Tuning a nanobody against an archaeal ArnR1-like protein

The target is an archaeal ArnR1-like winged helix-turn-helix domain-containing protein: MKVPQEKQKYRSKGRIFADILKAVQDEGKARTTHILYKSNLSHDRLSKYLINLEESGLLVRTEDGEKVLYEITDKGQRFIAEFKRMEAFADAFGLDI

The starting nanobody, numbered sequentially along the chain: EVQLVESGGGLVQPGGSLRLSCTTSTSVFDILLRGWYRQAPGKQRELVASITRNGKTGYADSMKGRFTISRDNARNTVFLEMNNLTTEDTAVYYCNAYVLDRDFSFHLYWGQGTQVTVSS

Predicted starting complex, target first:
Amino acid sequence: MKVPQEKQKYRSKGRIFADILKAVQDEGKARTTHILYKSNLSHDRLSKYLINLEESGLLVRTEDGEKVLYEITDKGQRFIAEFKRMEAFADAFGLDI
Amino acid sequence: EVQLVESGGGLVQPGGSLRLSCTTSTSVFDILLRGWYRQAPGKQRELVASITRNGKTGYADSMKGRFTISRDNARNTVFLEMNNLTTEDTAVYYCNAYVLDRDFSFHLYWGQGTQVTVSS
Repeated sequence: MKVPQEKQKYRSKGRIFADILKAVQDEGKARTTHILYKSNLSHDRLSKYLINLEESGLLVRTEDGEKVLYEITDKGQRFIAEFKRMEAFADAFGLDI
Repeated sequence: EVQLVESGGGLVQPGGSLRLSCTTSTSVFDILLRGWYRQAPGKQRELVASITRNGKTGYADSMKGRFTISRDNARNTVFLEMNNLTTEDTAVYYCNAYVLDRDFSFHLYWGQGTQVTVSS
């Protein structure tokens, strides 16, 4: 009988978006490969989320030669702040979101 | 526009059980935290239980393990199983949800409440 070695931890979409945005914010200008490493996502999933975030105005995508770079916007920074406030609210009940 | 609809309240004798349900009528981008609160006449609204999308639960200390929160994510529904009810559990029970809307804004929504009356 095989037993999984560890529980799979699933993040909410809010947490995933916050993790992506934080990775970009910390770098200032972030390459997709850096975001991929920091966000712990598959390439396909990250690509879809980056499109959503860019189209919704949370990130700005630029091309510098062969590099693709992302920068966080004011809306993206507000998203991180709001998620942190909700995280603190949930933590008061002993919960992670 | 998000609506939460509670059901399952009613009149029950002491020692009885009820199961409350709360369904989101409109889909949202993500539901991050859901909860049950109650308000007895003349008292402040108080937390009963909360549950995350991943199924982690938290309870107010006063619930003595008699209440269980659960969810069905496929149906956007959260439940409160209430057992060994006493007259002190008489209150209007409200569900709430902290959600991420598709415009990437966060909102807290409340249901209209469902009355639970425990009477001999």

All structures and binding effects here come from computed models of the complex, not from measurements.

Trial 1 makes L33H+S50D, in CDR1 and CDR2, and is predicted to weaken binding sharply. Originally the binder's Leu33 lies against target Phe89, and its Ser50 grazes target Leu95. The variant has no reliable pose, but histidine and charged aspartate are plausibly poor partners for such a greasy surface.

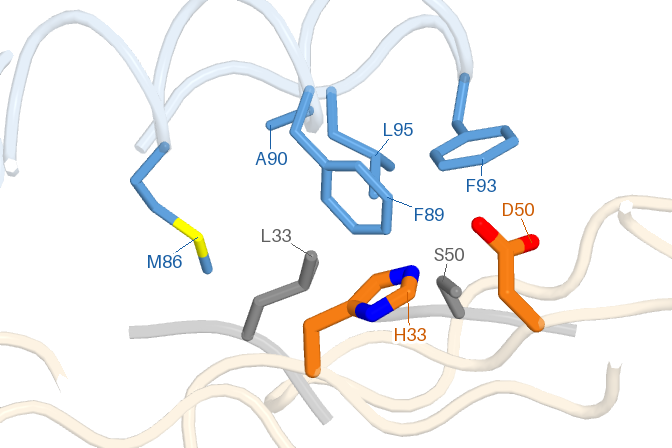
L33H+S50D near target Phe89, Phe93 and Leu95, with old side chains in gray, new ones in orange and target residues in blue. Each close-up shows one of several predicted models, with close polar atoms joined by dashes; the text follows the consensus of the predictions, so the two can differ.

With L32V+L100F in trial 2, the modelled interaction gets much weaker. Leu32 in CDR1 normally rests on target Met86, and Leu100 in CDR3 on target Phe17 and Phe79. Both replacements are hydrophobic, so shape may be the problem, though the placement is too uncertain to tell.

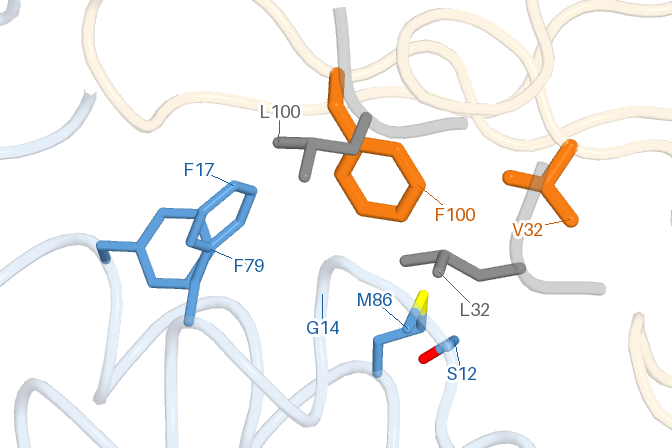
L32V+L100F laid onto the earlier pose, near target Phe17, Phe79 and Met86.

Trial 3, L32F+T52S, also brings a large predicted loss. It enlarges the binder side chain facing target Met86 and removes a methyl group from CDR2's Thr52, which touches target Leu95. Crowding or lost nonpolar contact could be responsible, but no trustworthy pose emerges.

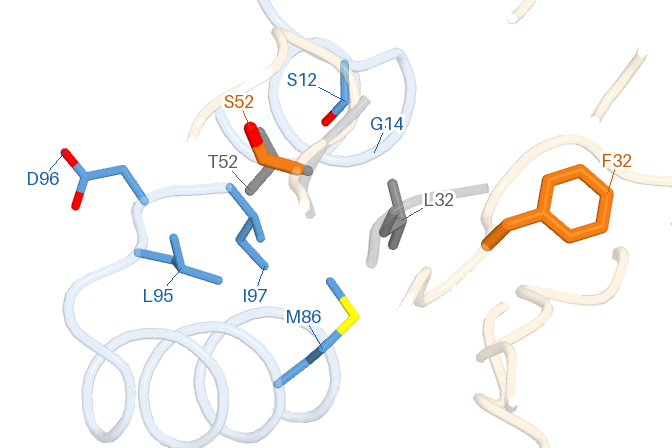
L32F+T52S laid onto the earlier pose, near target Met86, Leu95 and Ile97.

F29V+F106W, in trial 4, is predicted to weaken binding severely. Phe29 in CDR1 leans on target Lys13 and Phe17, while Phe106 in CDR3 sits among target Phe79, Glu82, Phe83 and Met86. Tryptophan may be too bulky for that site, although the model cannot place this variant with confidence.

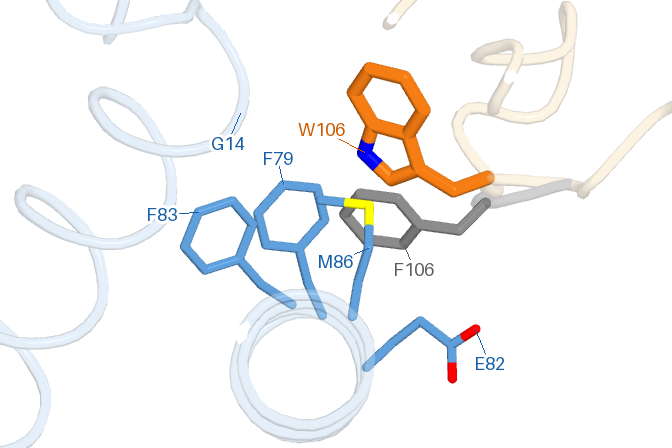
F106W laid onto the earlier pose, among target Phe79, Glu82, Phe83 and Met86.

Trial 5 introduces D30W+T52L, and the modelled interaction is again far weaker. Asp30 in CDR1 hydrogen bonds to the backbone of target Lys13 and Gly14, something tryptophan cannot do in the same way. Without a dependable pose, that loss cannot be separated from the effect of leucine beside target Leu95.

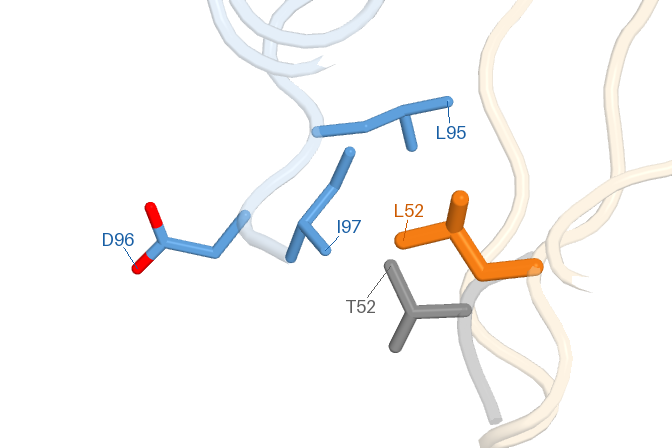
T52L with target Leu95, Asp96 and Ile97.

Trial 6 changes the same positions with D30E+T52I, which is predicted to strengthen binding. The binder's Glu30 keeps the backbone hydrogen bonds to target Lys13 and Gly14, and its longer side chain also touches target Ser12. Ile52 stays on target Leu95 and reaches Ile97. Isoleucine keeps threonine's branching while replacing the hydroxyl with hydrocarbon, which should suit those neighbours. Either mutation could supply the gain, and both enter the working design.

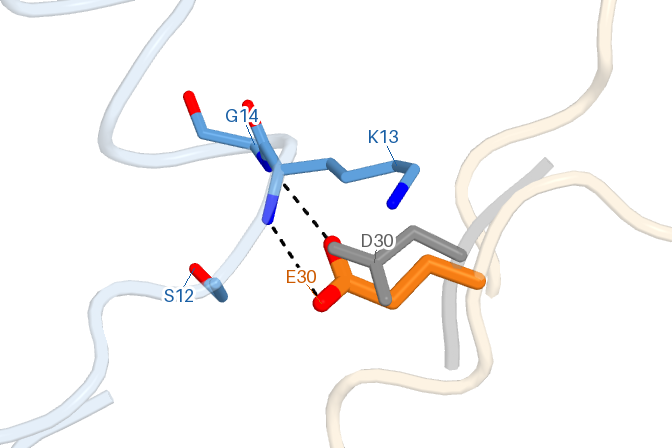
D30E with target Ser12, Lys13 and Gly14.

In trial 7, the CDR3 pair L100F+D103R makes the modelled interaction weaker. Phe100 retains target Phe17 and Phe79 and extends to Lys13 and Gly14. Despite some new contacts elsewhere, the binder's Glu30 loses its hydrogen bond to target Gly14, and its Leu32 and Leu33 leave target Met86 and Phe89. The larger ring may be displacing CDR1, which would also fit trial 2. Meanwhile Arg103 loses the backbone hydrogen bond Asp103 made to target Lys75 and puts like charges near each other. Neither mutation is kept.

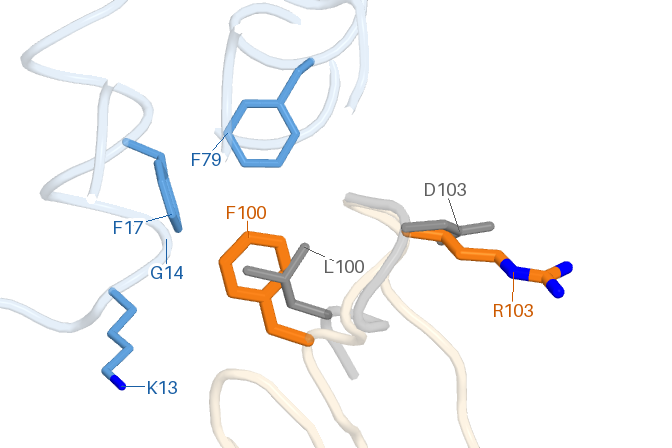
L100F+D103R with target Lys13, Gly14, Phe17 and Phe79.

The modelled interaction gets stronger in trial 8, with Y98F+F106L in CDR3. Tyr98 contacted target Met86, whereas Phe98, lacking the hydroxyl, also meets Glu82, Phe83 and Ile97. The smaller Leu106 gives up target Met86 but holds Phe79, Glu82 and Phe83. CDR1 adjusts too, with Leu32 moving to target Gly14 and Phe83, and Leu33 from target Phe89 to Met86. Trimming these side chains may let the loops settle against the target helix. Both mutations are carried forward.

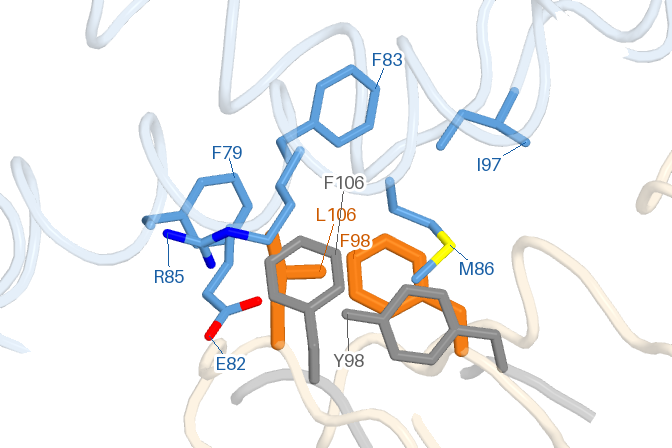
Y98F+F106L with target Phe79, Glu82, Phe83, Arg85, Met86 and Ile97.

Trial 9, R53S+F104L, is predicted to strengthen binding further. In CDR3, Phe104 was touching target Phe17, Asn52 and Ser56. Leu104 keeps these and reaches Leu53 and Leu58, as phenylalanine had in the starting design, suggesting that leucine now fits this hydrophobic recess more easily. In CDR2, Ser53 retains little of arginine's contact with target Ser12. The binder's Leu32 regains target Met86, and its Leu33 picks up target Phe89 and Ala90, though some other contacts go. The pair joins the working design.

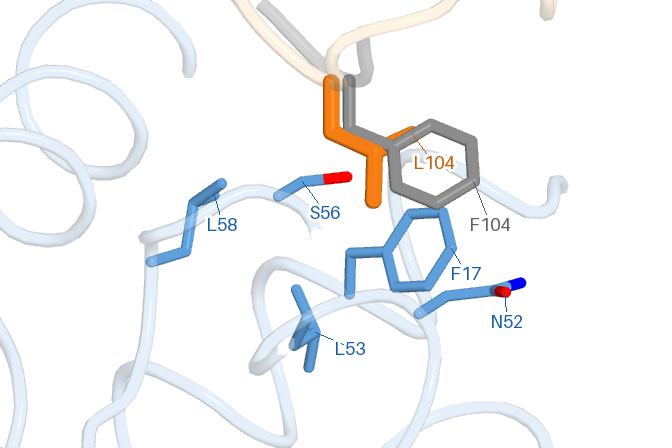
F104L with target Phe17, Asn52, Leu53, Ser56 and Leu58.

Predicted binding falls steeply with F98L+L104Y in trial 10. The binder's Phe98 by now spans target Glu82, Arg85, Met86 and Phe89, and leucine keeps only Met86. Tyr104 hydrogen bonds to target Asn52 but loses Leu53 and Leu58, and CDR1 lets go of target Met86 and Phe89. One new hydrogen bond apparently cannot repay so much hydrophobic contact.

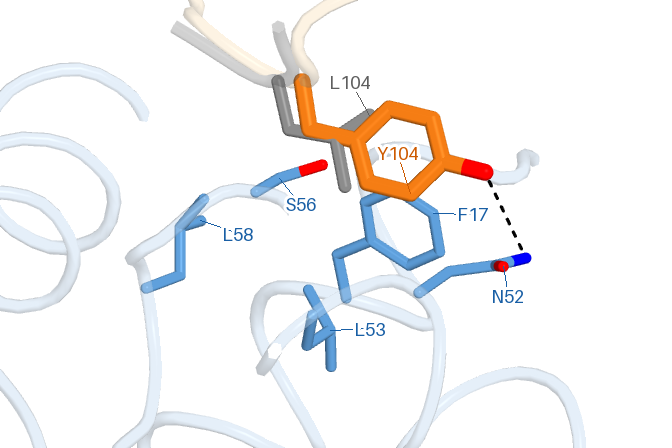
L104Y with target Phe17, Asn52, Leu53, Ser56 and Leu58.

Trial 11 combines F29V+S50D, and the modelled interaction becomes much weaker. The binder's Val29 has no consistent contact, where phenylalanine met target Lys13 and Phe17. Ser50 lay against target Phe93, but Asp50 instead forms a salt bridge with target Lys84, while the framework's Leu47 loses target Ala92 and CDR3's Leu108 loses target Phe89. This looks like a shifted pose, perhaps because a charge is unwelcome beside Phe93, in keeping with trial 1.

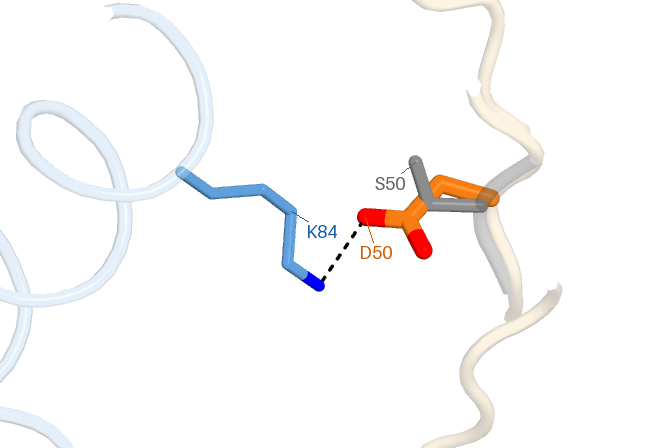
S50D with target Lys84, the old binder laid onto the new pose.

Y59R+D103Y, in trial 12, leaves predicted binding about the same. Position 59 in CDR2 only skims target Phe93 with either residue. The binder's Tyr103 gives up aspartate's salt bridge to target Lys75 but preserves the backbone hydrogen bond, so the salt bridge seems dispensable. The working design stays as it is.

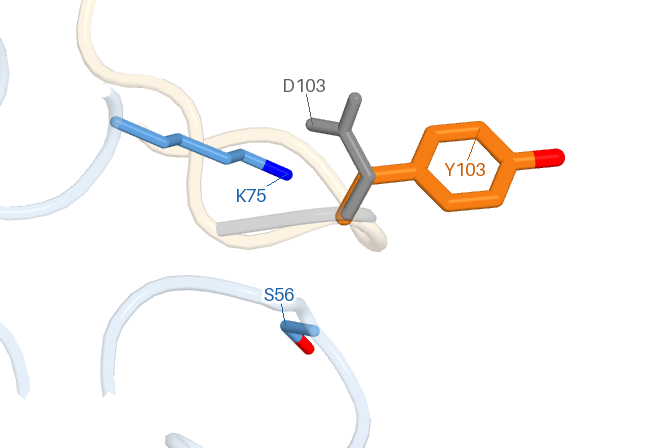
D103Y with target Ser56 and Lys75.

Trial 13 makes F29V+K56V, with no real change in the modelled interaction. The binder's Val29 loses target Phe17 and only brushes Lys13, while position 56 in CDR2 remains marginal to target Leu95. Neither mutation is adopted, but tolerance of Val29 here points to S50D as the main problem in trial 11 and, less directly, to F106W in trial 4.

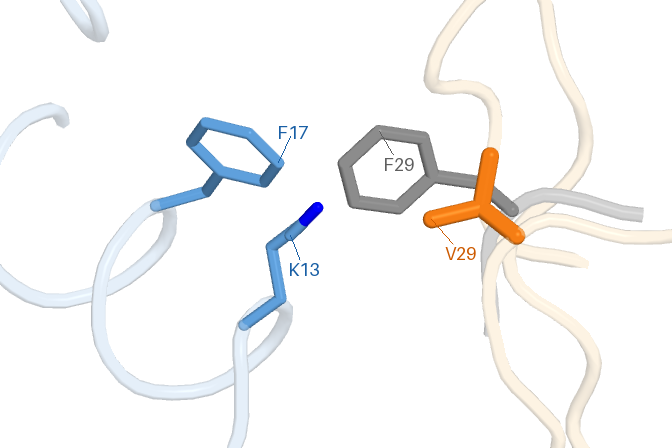
F29V with target Lys13 and Phe17.

Predicted binding also holds level in trial 14, F98Y+S105T. The binder's Tyr98 loses target Arg85, keeps Met86 and Phe89, and hydrogen bonds to Glu82, apparently an even trade. Position 105 in CDR3 hardly reaches target Lys75 either way. Both aromatic residues seem acceptable at 98, and the working design keeps Phe98 and Ser105.

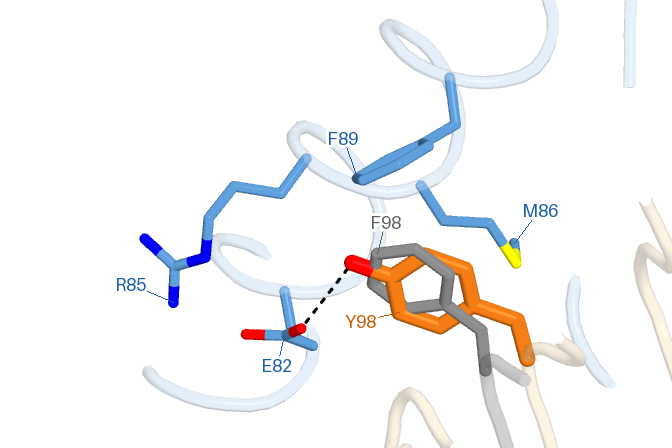
F98Y with target Glu82, Arg85, Met86 and Phe89.

G58Q+N96D in trial 15 is predicted to weaken binding greatly. Gly58 in CDR2 lies just within reach of target Phe93 and Leu95, and glutamine makes firmer contact with Leu95. Asp96, at the base of CDR3, loses asparagine's faint contact with target Phe89. The binder's Leu32 and Leu33 both come off target Met86, so the added bulk may prop the interface open, or the new charge may disturb it.

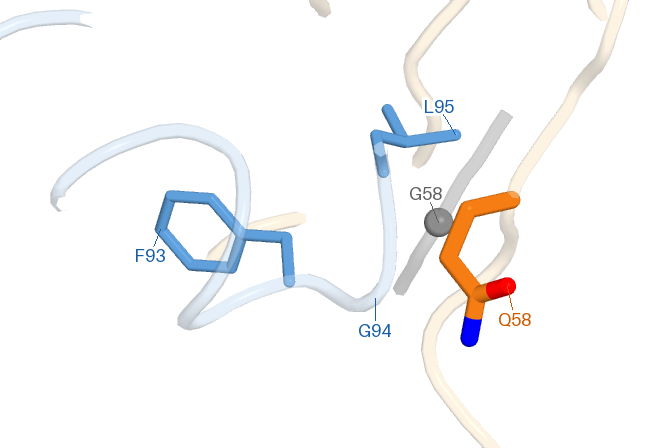
G58Q with target Phe93, Gly94 and Leu95.

Trial 16, F29I+G58A, makes the modelled interaction weaker. The binder's Ile29, like valine, only brushes target Lys13. Ala58 presses against target Phe93 and Leu95, and the binder's Leu47 loses target Ala92. Since Val29 was tolerated, the likelier explanation is that even a methyl group crowds position 58.

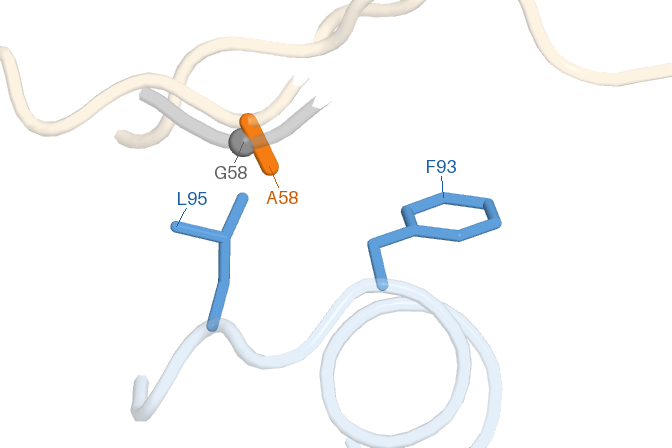
G58A with target Phe93 and Leu95.

With T57I+S105E in trial 17, predicted binding is essentially unchanged. Position 57 in CDR2 stays at the fringe of target Leu95. The binder's Glu105 forms a salt bridge with target Lys75, but its Asp103 loses one, so the lysine seems merely to change partners. The pair is not adopted.

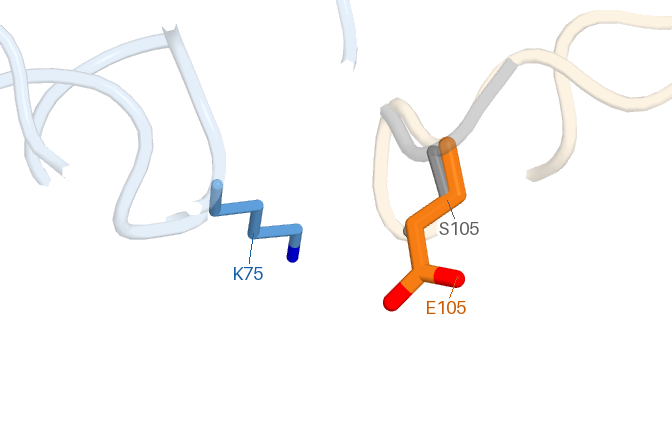
S105E with target Lys75.

Trial 18 makes G58N+L106V, and the modelled interaction gets far weaker. No credible pose is found. Asparagine may crowd target Phe93 and Leu95, consistent with the other replacements of the binder's Gly58, and valine may be too short to reach target Phe79, Glu82 and Phe83 as Leu106 does.

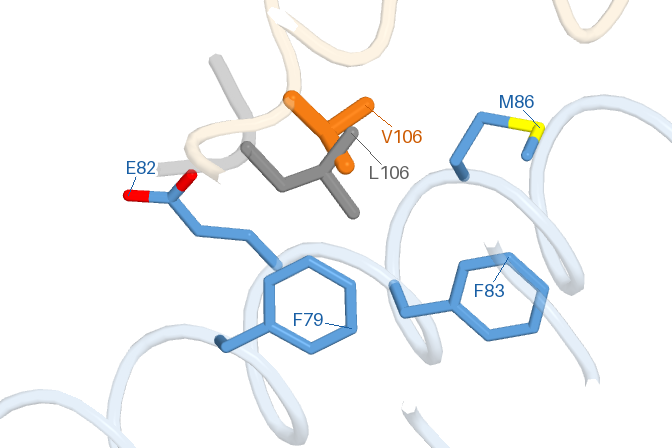
L106V with target Phe79, Glu82, Phe83 and Met86.

The best design overall is the one from trial 9, carrying D30E+T52I+R53S+Y98F+F104L+F106L. Its interface is confidently modelled, and it is predicted to bind much more strongly than the start: EVQLVESGGGLVQPGGSLRLSCTTSTSVFEILLRGWYRQAPGKQRELVASIISNGKTGYADSMKGRFTISRDNARNTVFLEMNNLTTEDTAVYYCNAFVLDRDLSLHLYWGQGTQVTVSS

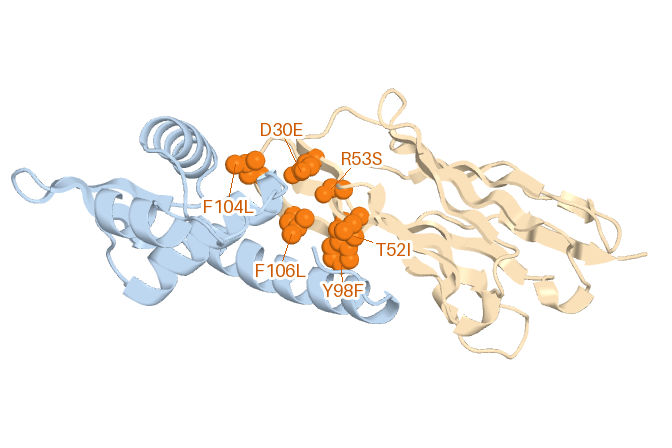
The final complex, with the target pale blue, the binder pale orange and side chains that differ from the start as orange spheres.

The predictions favor a binder that covers this target's hydrophobic surface with closely sized side chains, although paired mutations leave individual preferences tentative. In CDR3, that means leucine at 100 against target Phe17 and Phe79, at 104 by target Leu53 and Leu58, and at 106 against target Phe79 and Phe83, with an aromatic ring at 98 over target Met86 and Phe89. The binder's Leu32 and Leu33 cover the same Met86 to Ala90 stretch, its Leu47 and small, uncharged Ser50 meet target Phe93, and its Ile52 suits target Leu95 and Ile97. The main polar anchor is an acidic residue at binder position 30, hydrogen bonded to the backbone of target Lys13 and Gly14.

The models argue against any side chain at binder position 58, aspartate at 50, resizing Leu32, or putting larger rings at 100, 104 and 106. Binder positions 29, 56, 57, 59 and 105 look more forgiving. New hydrogen bonds and salt bridges at the edge bring no clear predicted gain, and do not appear to make up for disturbed hydrophobic packing around target Met86 and Phe89.